# Mutating a minibinder against the FeoB-type G domain

The target was the FeoB-type G domain of the Fe(2+) transport protein A/Fe(2+) transporter FeoB fusion protein from Porphyromonas gingivalis.

Target sequence: VIRVALIGNPNCGKTSIFNRASGAHEHVGNYSGVTVEAKEGLFRHGDYKIEIIDLPGTYSLSPYSPEELYIRQYLSEETRPDLVLNVVDTCNLERNLYLTLQLKEMGLPVVIALNMFDEFEKKGDTFDYPALSAMLGIPMVPTVGRTGQGLPELFDTLISIHEG

Starting binder sequence: QLFDSKNTDLIRKFAKLLIVYPSGDNSEEIVELVRALLISDDEEDKERLREIFGDVNEELFDEFFEELKKAREAQ

Structure prediction before any mutation:
Amino acid sequence: VIRVALIGNPNCGKTSIFNRASGAHEHVGNYSGVTVEAKEGLFRHGDYKIEIIDLPGTYSLSPYSPEELYIRQYLSEETRPDLVLNVVDTCNLERNLYLTLQLKEMGLPVVIALNMFDEFEKKGDTFDYPALSAMLGIPMVPTVGRTGQGLPELFDTLISIHEG
Amino acid sequence: QLFDSKNTDLIRKFAKLLIVYPSGDNSEEIVELVRALLISDDEEDKERLREIFGDVNEELFDEFFEELKKAREAQ
Repeated sequence: VIRVALIGNPNCGKTSIFNRASGAHEHVGNYSGVTVEAKEGLFRHGDYKIEIIDLPGTYSLSPYSPEELYIRQYLSEETRPDLVLNVVDTCNLERNLYLTLQLKEMGLPVVIALNMFDEFEKKGDTFDYPALSAMLGIPMVPTVGRTGQGLPELFDTLISIHEG
Repeated sequence: QLFDSKNTDLIRKFAKLLIVYPSGDNSEEIVELVRALLISDDEEDKERLREIFGDVNEELFDEFFEELKKAREAQ
């Protein structure tokens, strides 16, 4: 079983990825001492079961709000996830990258879903994400959460990083 | 890696270059040049980077190179 945490800015489309991947099965979980909503799902990809948790949306991991404290503690505990899937709204990449860098500092393996990639491309822009991926040392996979495009490749990447 | 949370502005400017003036044919060379520029302020490397991106807004390059300078000084 691979335990994956979904994290991203509010409205980055991570809930769409969660629902698409888990088949809309969900449960509300609360962390002891902090009341927040988080959804958990379990699905199979390849030879693995993937346990995914859809954490509250956040712009940073600074300890200013109950949600931020919950996320930081969850990611720091012995029962922390194996990998972090950082869902990014590609149309607002610059804003989303602040959280990404804080996640990288925590030492967990991070994979980026460049979400809403279809909307990004409709603007006529392209993005040399391989260059950014190489500089950050973080794998990046284009996705469209509403349609599921890119999700098989995303999960293949998660498995590859988990296997070492 | 020099690209961490202390270098958020650098990373944002780099990402902007990669979107506004994409040069996918040269991704590996861009990475090598940027890594070199994080260590040493080499004018030939800067000029090569300008050549790769072509008709890039000079203000964007000035901002990017200023962020590179800040990153070198913070090390």

All structures and binding outcomes here were computed predictions, untested by experiment.

## Trial 1: T8->I + I11->Y + F14->M

In the binder's first helix, T8 touched target L101, I11 touched L101 and L136, and F14 lay against A131, L132 and M135. The predicted effect of these mutations on binding was detrimental, so the starting design remained the baseline.

I8 additionally reached target L97 and Y98, and Y11 reached M135, but M14 only grazed L132 and M135. Losing the aromatic ring's packing may have outweighed the gains, although no mutation was tested alone.

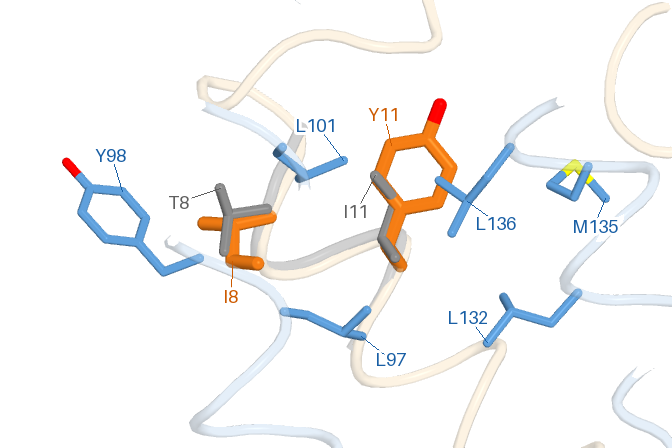
I11->Y + T8->I near target L97, Y98, L101, M135 and L136, with old side chains gray, new ones orange and target residues blue. Dashes in these pictures mark polar contacts in a single prediction; the text counts only contacts that most of the models share.

## Trial 2: P22->A

Consider P22->A, at a binder loop residue that only brushed target T126. Relative to the baseline, predicted affinity was greatly lowered, and proline was retained.

The variant could not be placed reliably on the target. So slight a contact did not explain this; proline's rigid backbone may have shaped the loop.

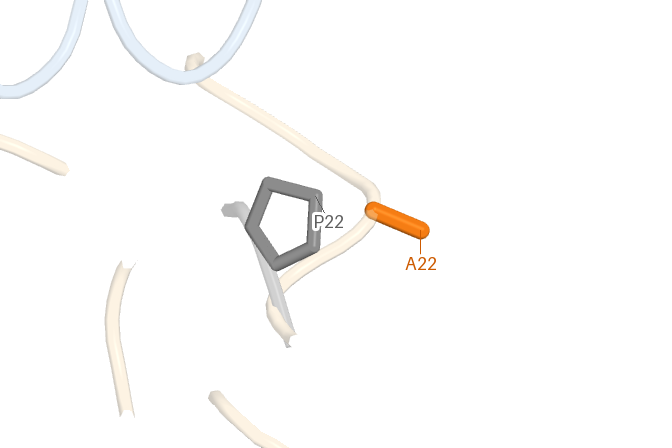
P22->A, with the old binder superimposed on the new pose.

## Trial 3: D4->L

D4, in the binder's opening loop, made marginal contact with target L101. The modelled interaction between the target and the D4->L variant benefited, and this became the baseline.

L4 lightly touched target L101 and L136, while binder F3 lost its packing against M135 and L136. The contacts offered little explanation, though leucine plausibly suited these nonpolar surroundings better than a carboxylate.

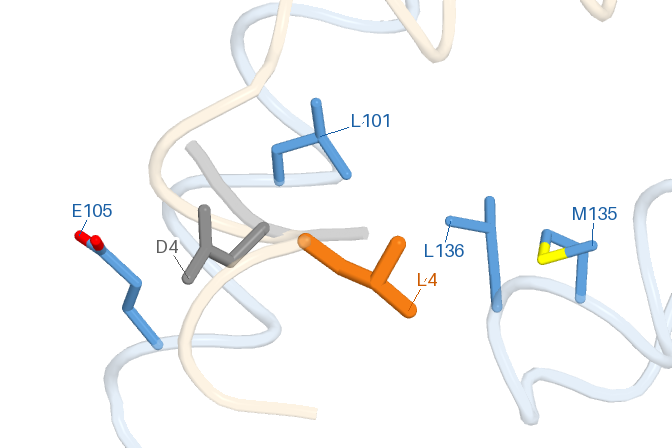
D4->L beside target L101, E105, M135 and L136.

## Trial 4: T8->L + K16->R + S23->N

Binder T8 rested on target L101, while K16 in the same helix and S23 in the following loop grazed E94 and T126, respectively. One would expect this variant, compared with the baseline, to bind the target more tightly. All three mutations were carried forward.

L8 covered target L97, Y98 and L101, R16 formed a salt bridge with E94, and N23 brushed D128. Broader hydrophobic packing and charge pairing could both have contributed.

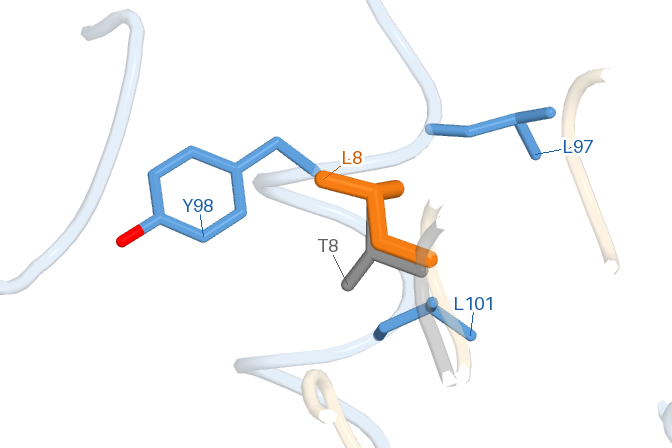
T8->L beside target L97, Y98 and L101.

## Trial 5: L18->I

L18, in the binder's first helix, packed against target F127, D128, A131 and L132 and shared a backbone-to-backbone hydrogen bond with D128. L18->I was predicted to make the design a much looser binder than the baseline, and was dropped.

I18 lost that bond and the A131 contact, and binder S5 lost its hydrogen bonds to target E105. Isoleucine branches next to the backbone, which probably hindered the close approach of the two chains.

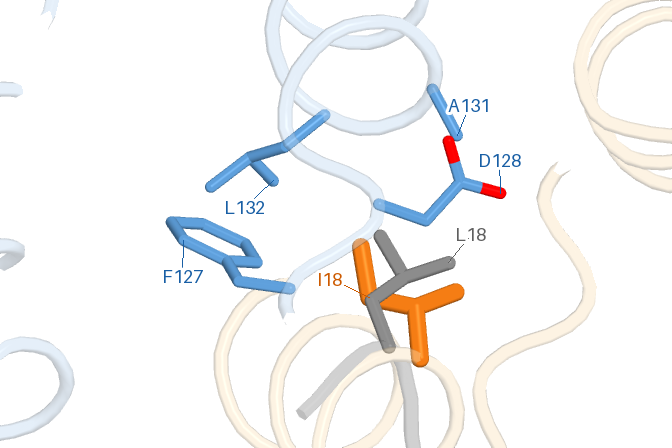
L18->I beside target F127, D128, A131 and L132.

## Trial 6: I11->V + R12->K + G24->K

Binder I11 touched target L136, R12 contacted E94 and hydrogen-bonded to its backbone, and loop residue G24 grazed D128. Given these mutations, the binder was expected to bind the target better, and the variant became the baseline.

V11 contacted target L97, L101 and L136, K12 stayed against E94 without the hydrogen bond, and K24 lay along T126 and F127, hydrogen-bonding to T126. A snugger helix, the added loop contacts or both may have helped.

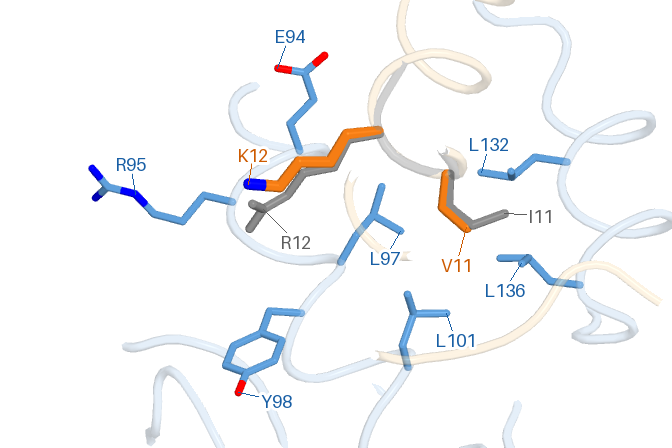
I11->V + R12->K near target E94, L97, L101 and L136.

## Trial 7: L4->S + L8->E + K24->E

Binder L4 now touched target E105, L8 covered L97, Y98 and L101, and K24 engaged T126 and F127. The computed effect of replacing all three was strongly detrimental to binding, and the baseline stood.

The binder adopted a different pose: S4 made a backbone hydrogen bond with target Y98, E8 scarcely reached Y98, and E24 moved to A131 and A134. Placing a charge against the hydrophobic patch was one plausible cause.

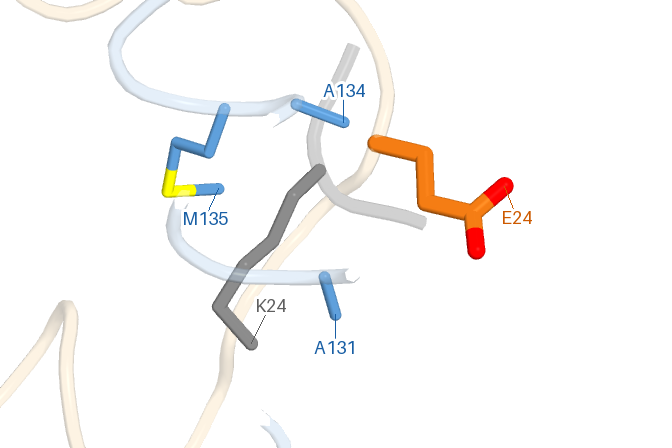
K24->E near target A131, A134 and M135, with the old binder superimposed on the new pose.

## Trial 8: S5->H

Consider S5->H, at a binder loop residue whose backbone and side chain both hydrogen-bonded to target E105. Predicted affinity was lowered relative to the baseline, so serine stayed.

H5 leaned on target K104 instead, and binder Y21 lost its hold on D128. The missing bonds were not necessarily the cause; the bulky ring may simply have fitted this loop poorly.

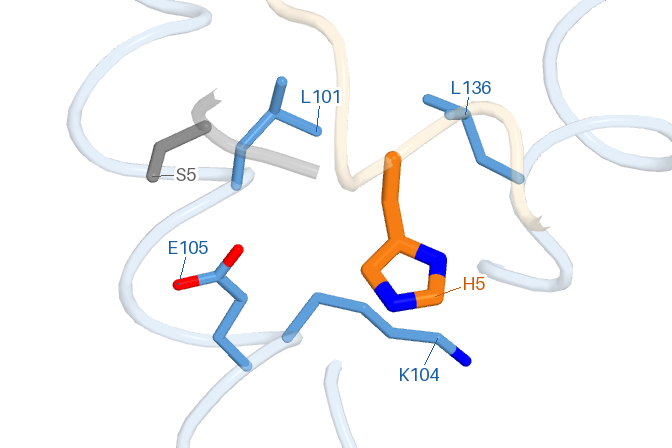
S5->H near target K104 and E105, with the old binder superimposed on the new pose.

## Trial 9: V20->K + P22->G + L68->A

Binder V20 in the first helix, P22 in the adjoining loop and L68 in the fourth helix had no consistent target contacts. The predicted interaction with the target suffered greatly in this variant, which was discarded.

K20 grazed target D125 and T126, G22 made a backbone hydrogen bond to T126, and A68 still had no consistent contact. A more flexible loop or a disturbed fold may have been responsible.

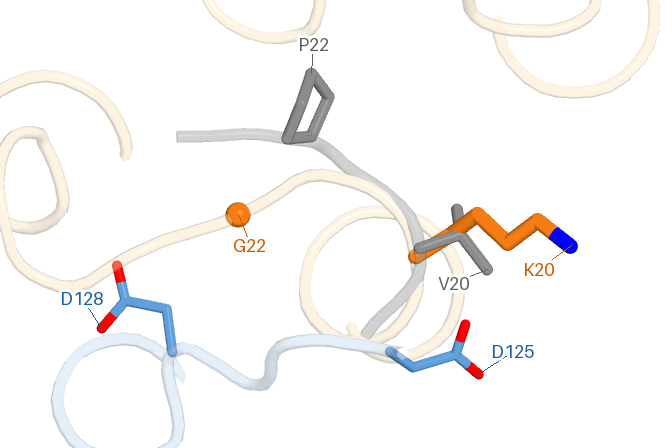
P22->G + V20->K near target D125 and D128, with the old binder superimposed on the new pose.

## Trial 10: L2->M + R16->K + K24->L

In the binder, loop residue L2 brushed target M135, R16 rested on E94, and K24 engaged T126 and F127. One would expect this variant to bind about as tightly as the baseline, which was kept.

M2 had no lasting contact, K16 grazed target E94, and L24 packed against T126 and D128. Hydrogen bonds from binder positions 5 and 24 disappeared, suggesting that they were dispensable, perhaps because binder L4 and I19 gained hydrophobic contacts.

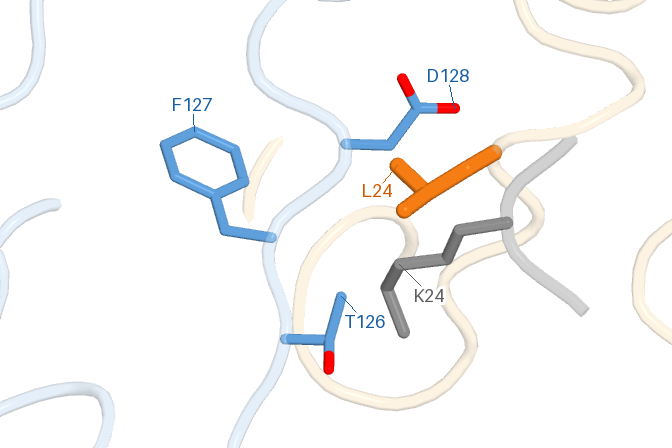
K24->L beside target T126, F127 and D128.

## Trial 11: I19->T + K24->L + V31->L

Binder I19, in the first helix, touched target F120, D125 and F127. K24 engaged T126 and F127, and V31, in the second helix, met A131, A134 and M135. The mutations made the design a far looser binder by prediction, and none was kept.

No dependable pose emerged. Since K24->L had been tolerated in trial 10, suspicion fell on the polar threonine facing two phenylalanines, or the larger residue at position 31.

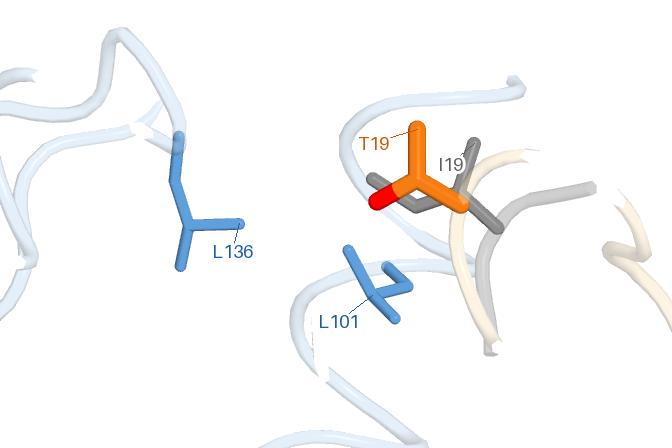
I19->T with target L101 and L136, and the old binder superimposed on the new pose.

## Trial 12: L18->Y + Y21->H + K24->F

Binder L18 sat among target F127, D128, A131 and L132, loop residue Y21 hydrogen-bonded to D128, and K24 engaged T126 and F127. Given these mutations, the binder was expected to bind far worse, and the baseline was retained.

Its placement was too uncertain to assign contacts. Tyrosine may have been too large for a site that had not accepted even isoleucine, though the loop mutations could also have mattered.

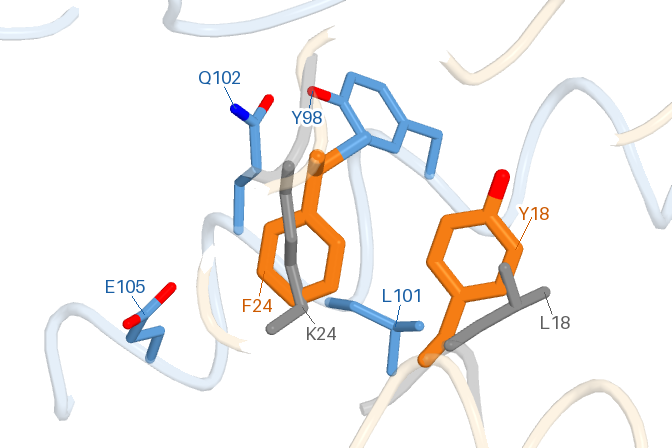
L18->Y + K24->F with target Y98, L101, Q102 and E105, and the old binder superimposed on the new pose.

## Trial 13: L8->S + V31->I + L38->F

Binder L8 covered target L97, Y98 and L101; in the second helix, V31 met A131, A134 and M135, and L38 grazed M135. The predicted effect on binding was severely detrimental, leaving the baseline unchanged.

S8 only brushed target L101, I31 kept valine's partners, and F38 made no lasting contact. Uncovering the hydrophobic patch was a plausible cost, but the other mutations could not be excluded.

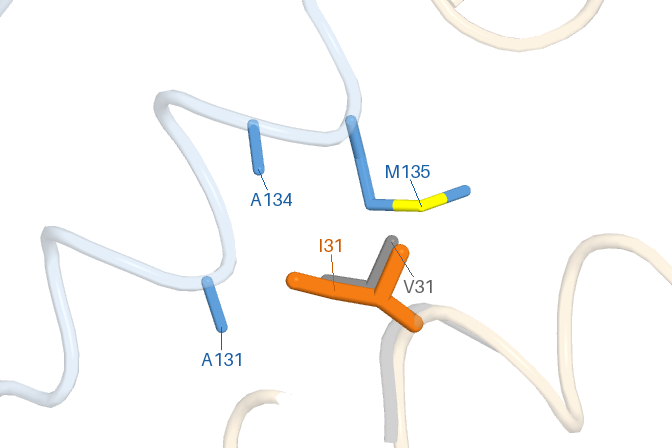
V31->I beside target A131, A134 and M135.

## Trial 14: L4->M + S5->E + D25->E

Consider these three binder loop mutations: L4 had touched target E105, S5 had hydrogen-bonded to it, and D25 had lacked a regular partner. Predicted affinity was neither appreciably raised nor lowered, and the baseline stayed.

M4 packed against target M135 and L136, E5 touched K104, and E25 remained unengaged. New packing may have offset the lost E105 bonds, but S5->H had produced similar shifts and fared worse, so contacts alone did not explain the difference.

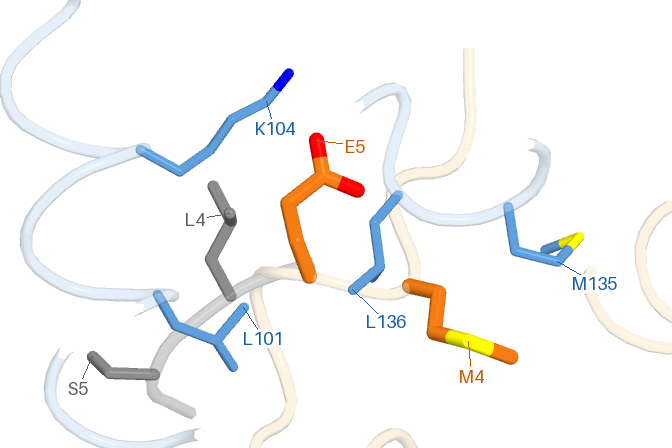
S5->E + L4->M near target K104, M135 and L136, with the old binder superimposed on the new pose.

## Trial 15: V31->I

Binder V31, seated against target A131, A134 and M135, was now mutated alone. The modelled interaction between the target and the V31->I variant suffered greatly, and valine was retained.

I31 touched the same residues, but binder V11 lost target L101 and I19 lost D125. The extra carbon may have crowded a tight junction and shifted the binder. This mutation could also have accounted for much of the loss in trial 13.

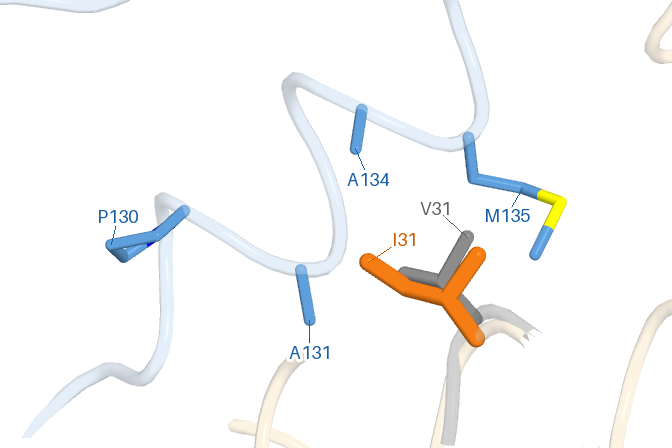
V31->I beside target P130, A131, A134 and M135.

## Trial 16: L4->R + F14->M + S27->F

Binder L4 touched target E105, F14 lay against A131, L132 and M135, and second-helix S27 touched A131 and hydrogen-bonded to D128. One would expect this variant to bind much more weakly than the baseline, and it was set aside.

R4 grazed target L101 and E105, M14 kept only M135, and F27 met P130 and A131 without the D128 bond. As in trial 1, reduced packing at position 14 was a possible contributor, though never isolated.

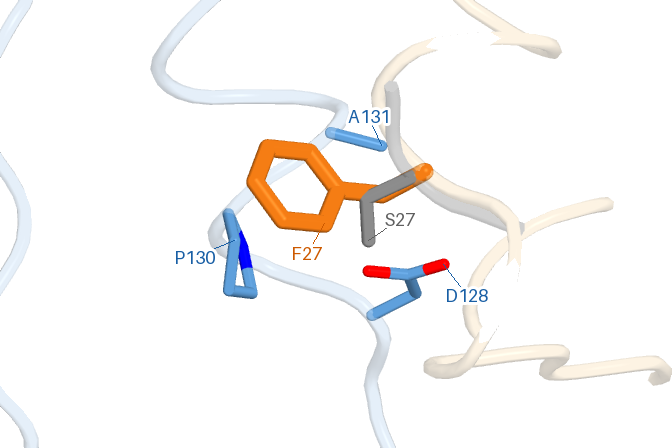
S27->F beside target D128, P130 and A131.

## D4->L + T8->L + I11->V + R12->K + K16->R + S23->N + G24->K

The best design was the baseline reached in trial 6, which also carried the mutations of trials 3 and 4. Its interface was modelled with confidence, and its predicted binding was far better than that of the starting design.

Final binder sequence: QLFLSKNLDLVKKFARLLIVYPNKDNSEEIVELVRALLISDDEEDKERLREIFGDVNEELFDEFFEELKKAREAQ

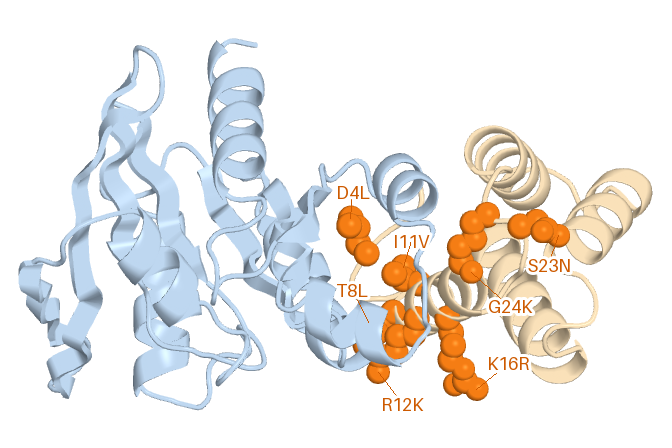
The final complex, with the target pale blue, the binder pale orange and side chains that differ from the start as orange spheres.

The predictions favored hydrophobic side chains along the binder's first helix: L8 and V11 around target L97 and L101, F14 against L132 and M135, and I19 against F120 and F127. Shape mattered sharply at binder L18, with its backbone bond to target D128, and at the compact V31, facing A131, A134 and M135. Binder V34 and R35 also packed against M135 but were never varied.

Around this core, the favored design had K12 and R16 beside target E94, hydrogen bonds from Y21 and S27 to target D128, and a rigid P22. Binder position 4 preferred leucine to aspartate, while positions 5 and 24 tolerated some substitutions in combination.

The predictions argued most directly against isoleucine at binder positions 18 and 31, alanine at 22 and histidine at 5. Less certainly, because these mutations came in groups, they disfavored polar or charged residues at 8, threonine at 19 and loss of the aromatic ring at 14.